Biochemist: The target is a protein from the Patescibacteria group annotated as nuclear protein SET, possibly just one domain of it. We start from a 72-residue minibinder.

Target: MKKIYIGKSRIDGKGIFAGEFIPKGKLIQYISGTKVKKLPKTKEDSLSIPTWFGLGRSYWMDPGNGSFRYLNHSCDPSAAVSGTKSLVALRDIPQNEEITFDYSMTDADPLWEMACSCKAKNCRGTIHSIQFVSPDIFKKHMPHVPRYFQRLYLRTYVSGKVKSKNHAG

Starting binder: QKITKEEIDDIEIAALAVKGGFISTDEELEEYAELYNKFKNNPKARKELLKAFKKEYGDKYKKNPKLKKAFS

Folding the sequences together gives this model.
Amino acid sequence: MKKIYIGKSRIDGKGIFAGEFIPKGKLIQYISGTKVKKLPKTKEDSLSIPTWFGLGRSYWMDPGNGSFRYLNHSCDPSAAVSGTKSLVALRDIPQNEEITFDYSMTDADPLWEMACSCKAKNCRGTIHSIQFVSPDIFKKHMPHVPRYFQRLYLRTYVSGKVKSKNHAG
Amino acid sequence: QKITKEEIDDIEIAALAVKGGFISTDEELEEYAELYNKFKNNPKARKELLKAFKKEYGDKYKKNPKLKKAFS
Repeated sequence: MKKIYIGKSRIDGKGIFAGEFIPKGKLIQYISGTKVKKLPKTKEDSLSIPTWFGLGRSYWMDPGNGSFRYLNHSCDPSAAVSGTKSLVALRDIPQNEEITFDYSMTDADPLWEMACSCKAKNCRGTIHSIQFVSPDIFKKHMPHVPRYFQRLYLRTYVSGKVKSKNHAG
Repeated sequence: QKITKEEIDDIEIAALAVKGGFISTDEELEEYAELYNKFKNNPKARKELLKAFKKEYGDKYKKNPKLKKAFS
């Protein structure tokens, strides 16, 4: 596994950084945490839920006090979650560059939204669960999207039942 | 050497991806052929793969010459 460290983020608070050069496609680390069951039923539930890694419809991985609590979102991420908990590089990551991923790729809560501070050229402004991600964004992440979220996105897309929430396009 | 739930799920995912226009039928058939060959010495696993593939395509695969060839 590759070396990582916690440092001051240009995005938000603290972040996770590459402790060495990480080639595209390489496993960075296994994300660890405690499995938690919670199904948000209202917008208040969604707003009160901490940012956890989604595992399914009602299951989450809570990083607790572990280092992965500092893994920040970017709309132009350097990494993705593959399989269930494998953090892999989407591109070459130079030593000392912040490691980021797209939070939408592991979130299934249709009521969830988050204001984004990533400052990427393609920043979506407000991010939502995977059902509302554009097909171009989804295509760029494949195959590095966990199977539950791949299936959820594709079923939703094929059915045409979920409308876009992103107006800033 | 049992087929996993994840490998069965990948058949549905590929079928949905074809329906959505994310991958071609040729790409789907390559993925299926790789799985089918992986289990060349396990007739029970191959039967499960065929069942899962037919569940996603039903009789519609009979109208697609490329899909018919994959099962011949």

Where does the binder sit?

Structural biologist: On a helical patch where the target presents Arg147, Arg151 and Arg155 beside a largely hydrophobic surface including Pro135, Phe138, Tyr153, Leu154, Tyr157 and Val158. The binder uses its first helix and Phe22 in the following loop. Every structure and effect we discuss is computed, and no binding has been measured.

Biochemist: What does the first round, Asp9Glu/Ile13Glu/Glu31His/Asn37Lys, do?

Structural biologist: It is predicted to be very harmful. In the starting binder, Asp9 forms a salt bridge with the target's Arg151, and Ile13 rests against Arg147 and Arg151, while positions 31 and 37 make no lasting contact. The variant cannot be placed reliably. Putting a charge where a hydrocarbon side chain sits may be costly, but the changes cannot be separated.

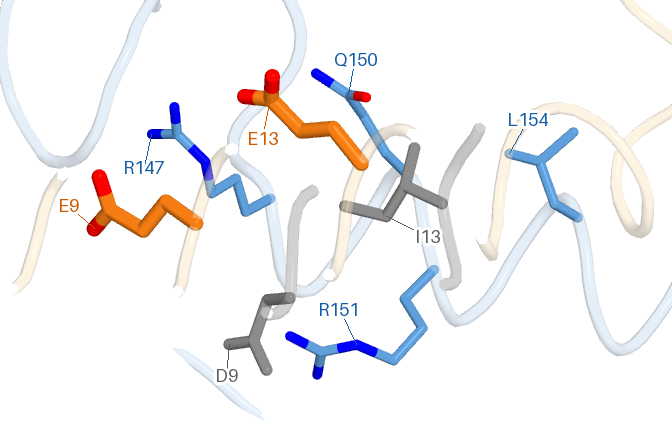
Ile13Glu and Asp9Glu overlaid on the earlier pose near target Arg147 and Arg151, with old side chains gray, new ones orange and target residues blue. Here and below, any dashes link polar atoms that lie close in one sampled model; the text counts only contacts that most of the models share.

Biochemist: And Glu6Arg/Phe22Met?

Structural biologist: Predicted binding is weaker, and the pose becomes uncertain. The binder's Glu6 lies against target Arg147, where another arginine could be repelled. Phe22 touches the target's Pro135, Phe138, Lys139, Tyr153, Leu154 and Tyr157, a surface that flexible methionine may cover less well than a flat ring.

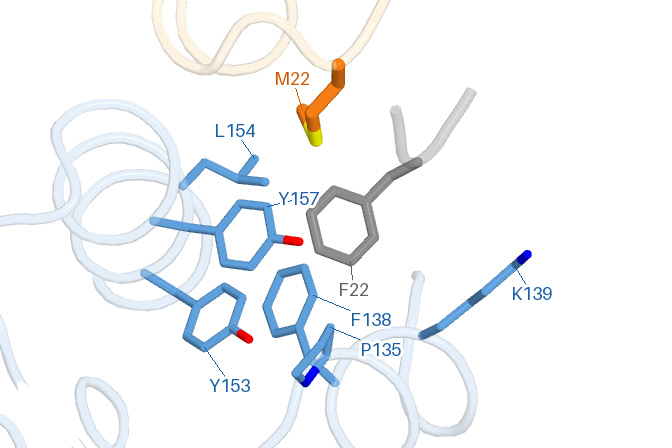
Phe22Met overlaid on the earlier pose among target Pro135, Phe138, Tyr153 and Tyr157.

Biochemist: How does Asp9Trp/Ile13His fare?

Structural biologist: It comes out far behind in the prediction, with no dependable placement. Tryptophan cannot make the salt bridge to target Arg151, and histidine puts a polar ring where isoleucine meets the arginines. Either could be responsible.

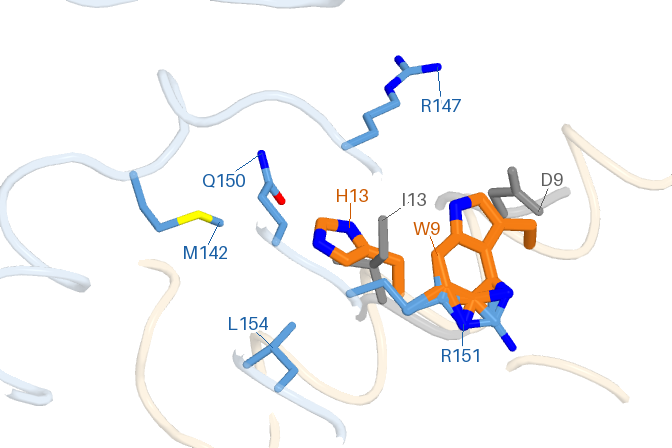
Ile13His and Asp9Trp near target Arg147, Gln150 and Arg151.

Biochemist: What about Asp9Glu/Asp10Asn/Ile13Val/Leu16Tyr?

Structural biologist: That is predicted to destabilize the complex severely. Asparagine lacks the charge that pairs the binder's Asp10 with target Arg147, valine shortens position 13, and tyrosine enlarges position 16, where leucine fits against the target's Leu154 and Arg155. Several contacts may suffer together, though no clear pose emerges to show it.

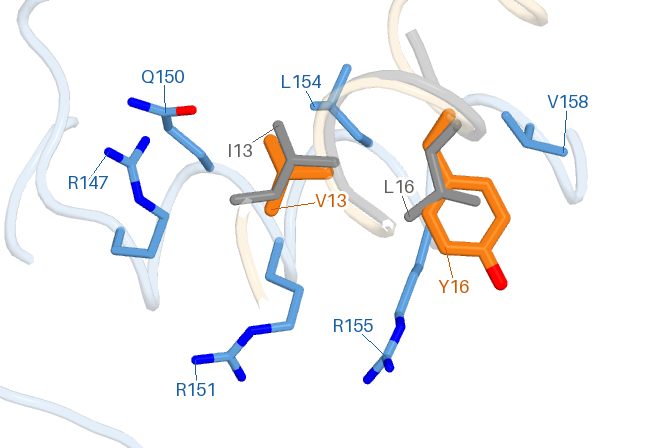
Ile13Val and Leu16Tyr near target Arg147, Arg151, Leu154 and Arg155.

Biochemist: Next is Glu12Ala/Leu16Val.

Structural biologist: This variant is predicted to bind much more weakly and has no settled position. The binder's Glu12 leans on target Arg151 and forms a salt bridge with Arg155. Alanine gives up that charge, while valine probably reaches Leu154 less well and is less suited to a helix.

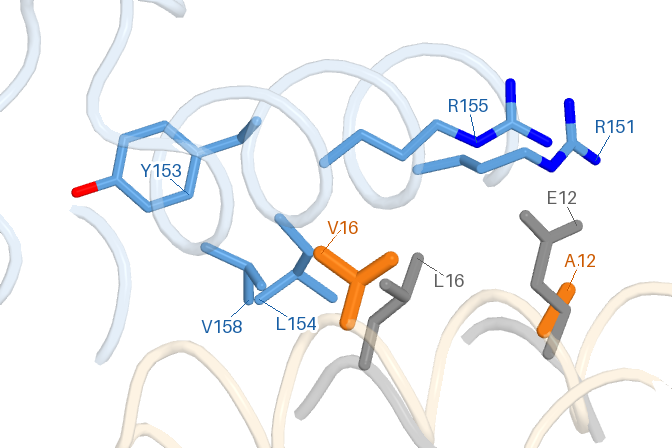
Leu16Val and Glu12Ala overlaid on the earlier pose beside target Arg151, Leu154 and Arg155.

Biochemist: What happens with Asp9Glu/Glu31Phe/Lys60Glu?

Structural biologist: It comes out ahead in the prediction and becomes the running best. Glu9 keeps the salt bridge to target Arg151 and, being one carbon longer, now packs against it too. The binder's Lys5 no longer sits near that like charge, although Glu12 stops packing on it. Positions 31 and 60 make no regular target contact, but may still share the credit.

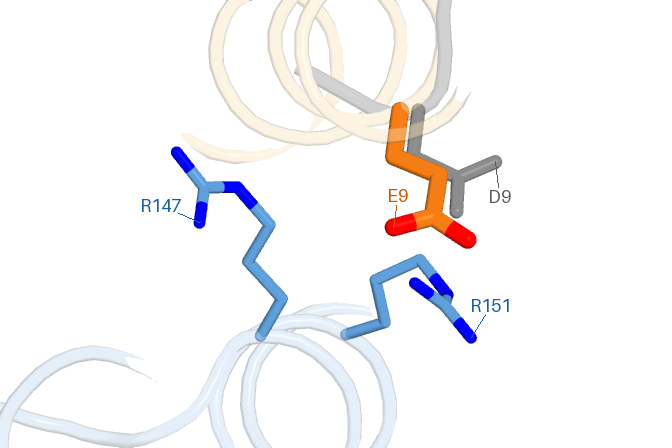
Asp9Glu beside target Arg147 and Arg151.

Biochemist: On that background, Glu6Ala/Ile13Glu?

Structural biologist: Predicted binding is far weaker, without a trustworthy pose. Alanine trims the side chain touching target Arg147, and glutamate replaces an isoleucine now nestled against Arg147, Gln150 and Arg151. An acid looks attractive among arginines, but their stems are hydrocarbon, and position 13 may need to match those.

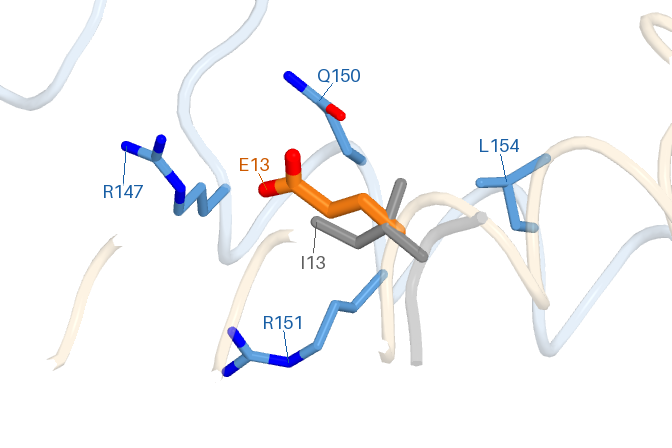
Ile13Glu overlaid on the earlier pose near target Arg147, Gln150 and Arg151.

Biochemist: And Glu12Arg/Leu16Asp?

Structural biologist: The pair is predicted to be strongly harmful, leaving the docking unresolved. The binder's position 12 turns from a salt-bridge partner of target Arg155 into a like charge. Aspartate at 16 would also bring a charge against hydrophobic Leu154, probably at the cost of shedding water.

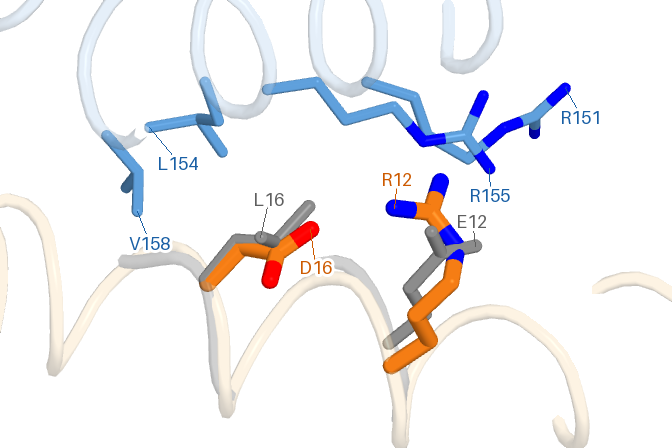
Leu16Asp and Glu12Arg overlaid on the earlier pose near target Arg151, Leu154 and Arg155.

Biochemist: What does Val18Phe/Tyr36Lys give?

Structural biologist: It is predicted to stabilize the complex, so both changes are kept. Neither position, in the binder's first and second helices respectively, touches the target consistently before or after. Glu9 gains packing against target Arg147, which could reflect a shift in seating, but the contacts don't really explain the result.

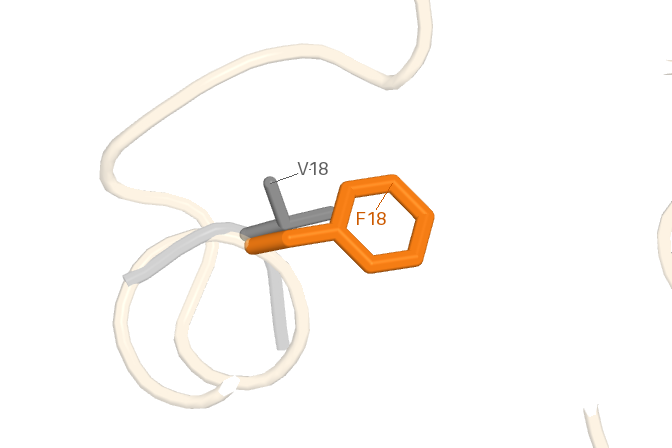
Val18Phe on the binder, with no target residue near enough to draw.

Biochemist: Then Glu9Met/Glu28Ser/Ala33Ser/Lys68Phe?

Structural biologist: This design is predicted to bind more tightly and takes over as the running best. Met9 gives up the salt bridge but still lies along the target's Arg147 and Arg151, and the binder's Ala17 now meets Leu154. The other changed positions have no persistent target contact. Charge at position 9 therefore seems dispensable, although methionine alone cannot be credited.

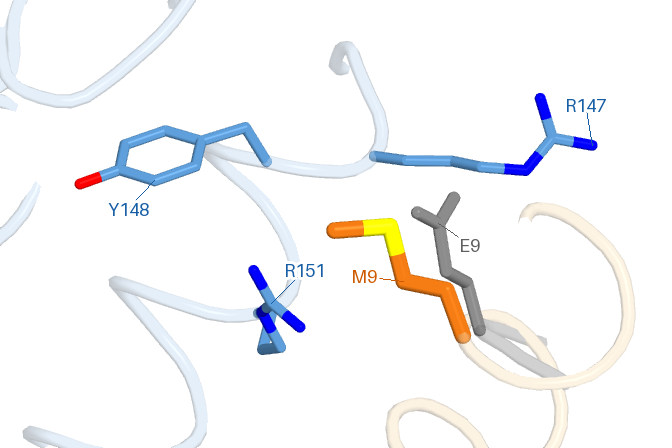
Glu9Met beside target Arg147, Tyr148 and Arg151.

Biochemist: How about Glu12Leu/Ile13Glu/Leu16Phe/Ala17Thr?

Structural biologist: It falls far behind in the prediction, and its placement is unclear. The binder's Glu12 now bridges to both Arg151 and Arg155 of the target, which leucine cannot do. Position 13 becomes charged, and larger side chains at 16 and 17 may crowd Leu154.

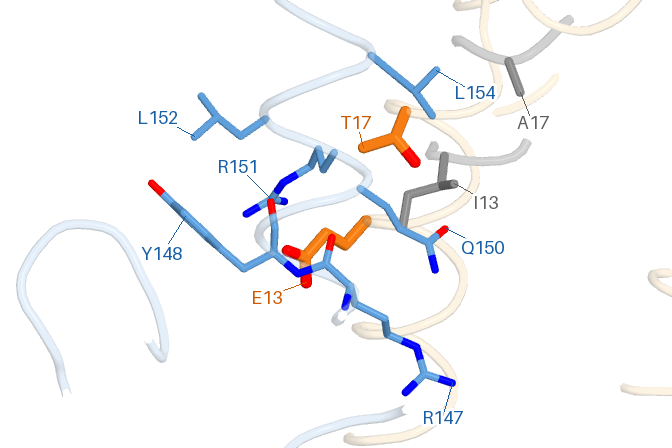
Ile13Glu and Ala17Thr overlaid on the earlier pose near target Arg147, Arg151 and Leu154.

Biochemist: And Asp10Glu/Ser28Phe/Phe39His?

Structural biologist: Predicted binding is weaker. Yet Glu10 retains aspartate's packing and salt bridge with target Arg147, and the binder's Leu16 even picks up Val158. Positions 28 and 39 make no steady contact either way, so the interface doesn't account for the loss. The binder's own fold might be affected.

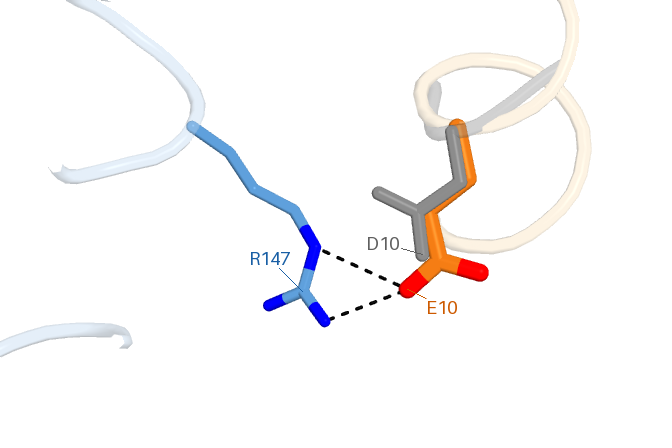
Asp10Glu beside target Arg147.

Biochemist: What comes of Glu12Val/Leu16Phe/Phe22Tyr?

Structural biologist: It is predicted to destabilize the complex greatly, with no convincing pose. Valine removes the salt bridges of the binder's Glu12, phenylalanine adds bulk beside target Leu154, and tyrosine brings a hydroxyl to the mostly hydrophobic patch around position 22. Whether that hydroxyl would be tolerated alone remains open.

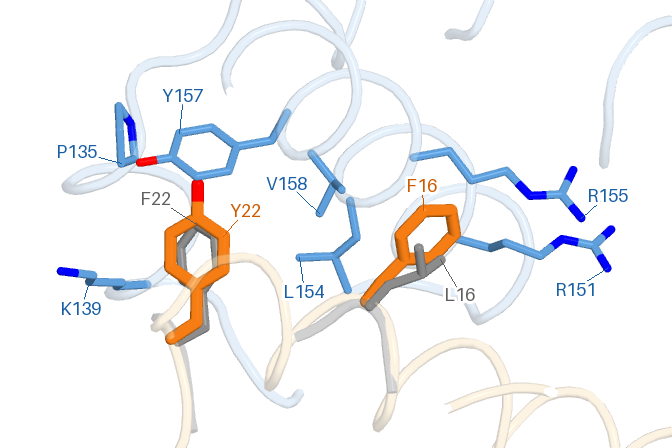
Phe22Tyr and Leu16Phe overlaid on the earlier pose near target Pro135, Leu154, Arg155 and Tyr157.

Biochemist: And Glu6Asp/Met9His/Phe22Ser?

Structural biologist: Predicted binding is much weaker, and the binder finds no definite seat. Aspartate and histidine may follow the target's arginine stems less well than the longer, flexible chains they replace. Serine is too small to cover the surface that the binder's Phe22 occupies, which is plausibly a major loss.

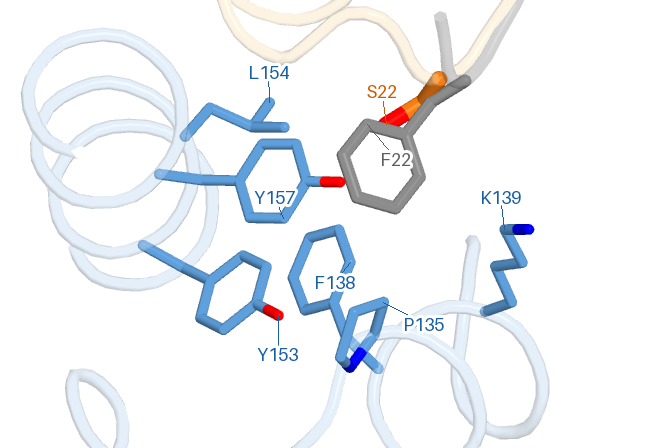
Phe22Ser overlaid on the earlier pose among target Pro135, Phe138, Tyr153 and Tyr157.

Biochemist: What about Ile13Gln/Ala17Tyr/Gly20Tyr?

Structural biologist: Those changes are predicted to be very harmful, again without a reliable pose. Glutamine makes position 13 polar. The binder's Ala17 sits against target Leu154, and Gly20 only grazes Tyr157 and Val158, so there may be too little room for tyrosines.

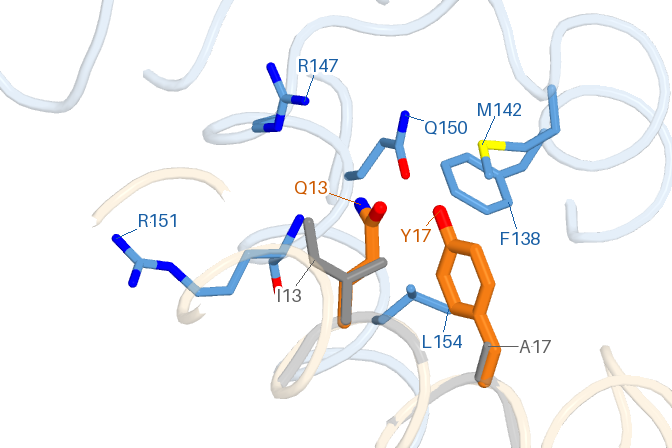
Ile13Gln and Ala17Tyr overlaid on the earlier pose near target Phe138, Gln150, Arg151 and Leu154.

Biochemist: And Ile8Leu/Met9Glu/Ile13Glu/Lys54Arg?

Structural biologist: The variant is predicted to bind far more weakly, and its orientation is uncertain. The binder's positions 8 and 54 have no stable target contact, and Glu9 featured in earlier running bests. Suspicion thus falls on losing isoleucine's fit against the target's Arg147, Gln150 and Arg151.

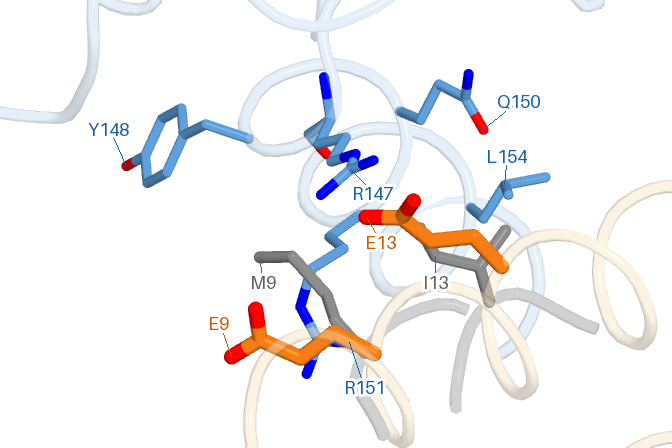
Ile13Glu and Met9Glu near target Arg147, Gln150 and Arg151.

Biochemist: Which design is best overall?

Structural biologist: The one from round ten, carrying Asp9Met/Val18Phe/Glu28Ser/Glu31Phe/Ala33Ser/Tyr36Lys/Lys60Glu/Lys68Phe relative to the start. It comes out far ahead of the starting binder in the prediction, with a confidently modelled interface.

Final binder: QKITKEEIMDIEIAALAFKGGFISTDESLEFYSELKNKFKNNPKARKELLKAFKKEYGDEYKKNPKLFKAFS

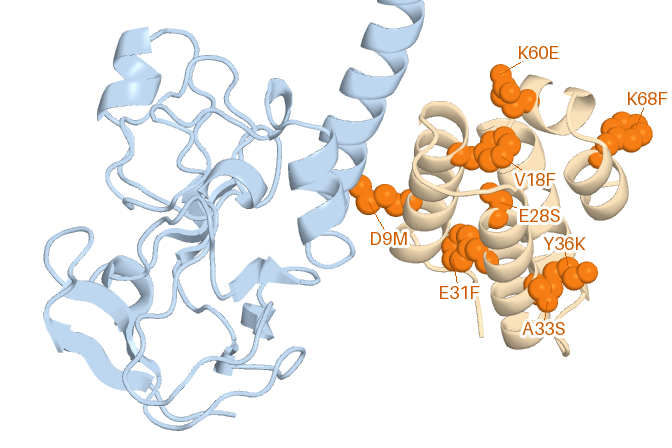
The final complex, with the target pale blue, the binder pale orange and side chains differing from the start as orange spheres.

Biochemist: So what does this target want from a binder?

Structural biologist: The predictions favor acids that pair with its arginines, alongside hydrophobic side chains that lie against their stems and the neighboring patch. On the binder, that means Asp10 for Arg147, Glu12 for Arg151 and Arg155, Ile13 against Arg147, Gln150 and Arg151, Leu16 and a small Ala17 against Leu154, and Phe22 among Pro135, Phe138, Tyr153, Leu154 and Tyr157. Glu6 and Lys19 add contacts with Arg147 and Val158, and position 9 suits a long, flexible chain such as methionine or glutamate.

The predictions disfavor polar or smaller residues at 13, replacing Leu16 or Phe22, removing the acid at 12, and adding positive charge facing the arginines or bulk at 17 and 20. Because every round combines changes, these preferences are inferred from recurring patterns and contacts, and none is established for a single residue.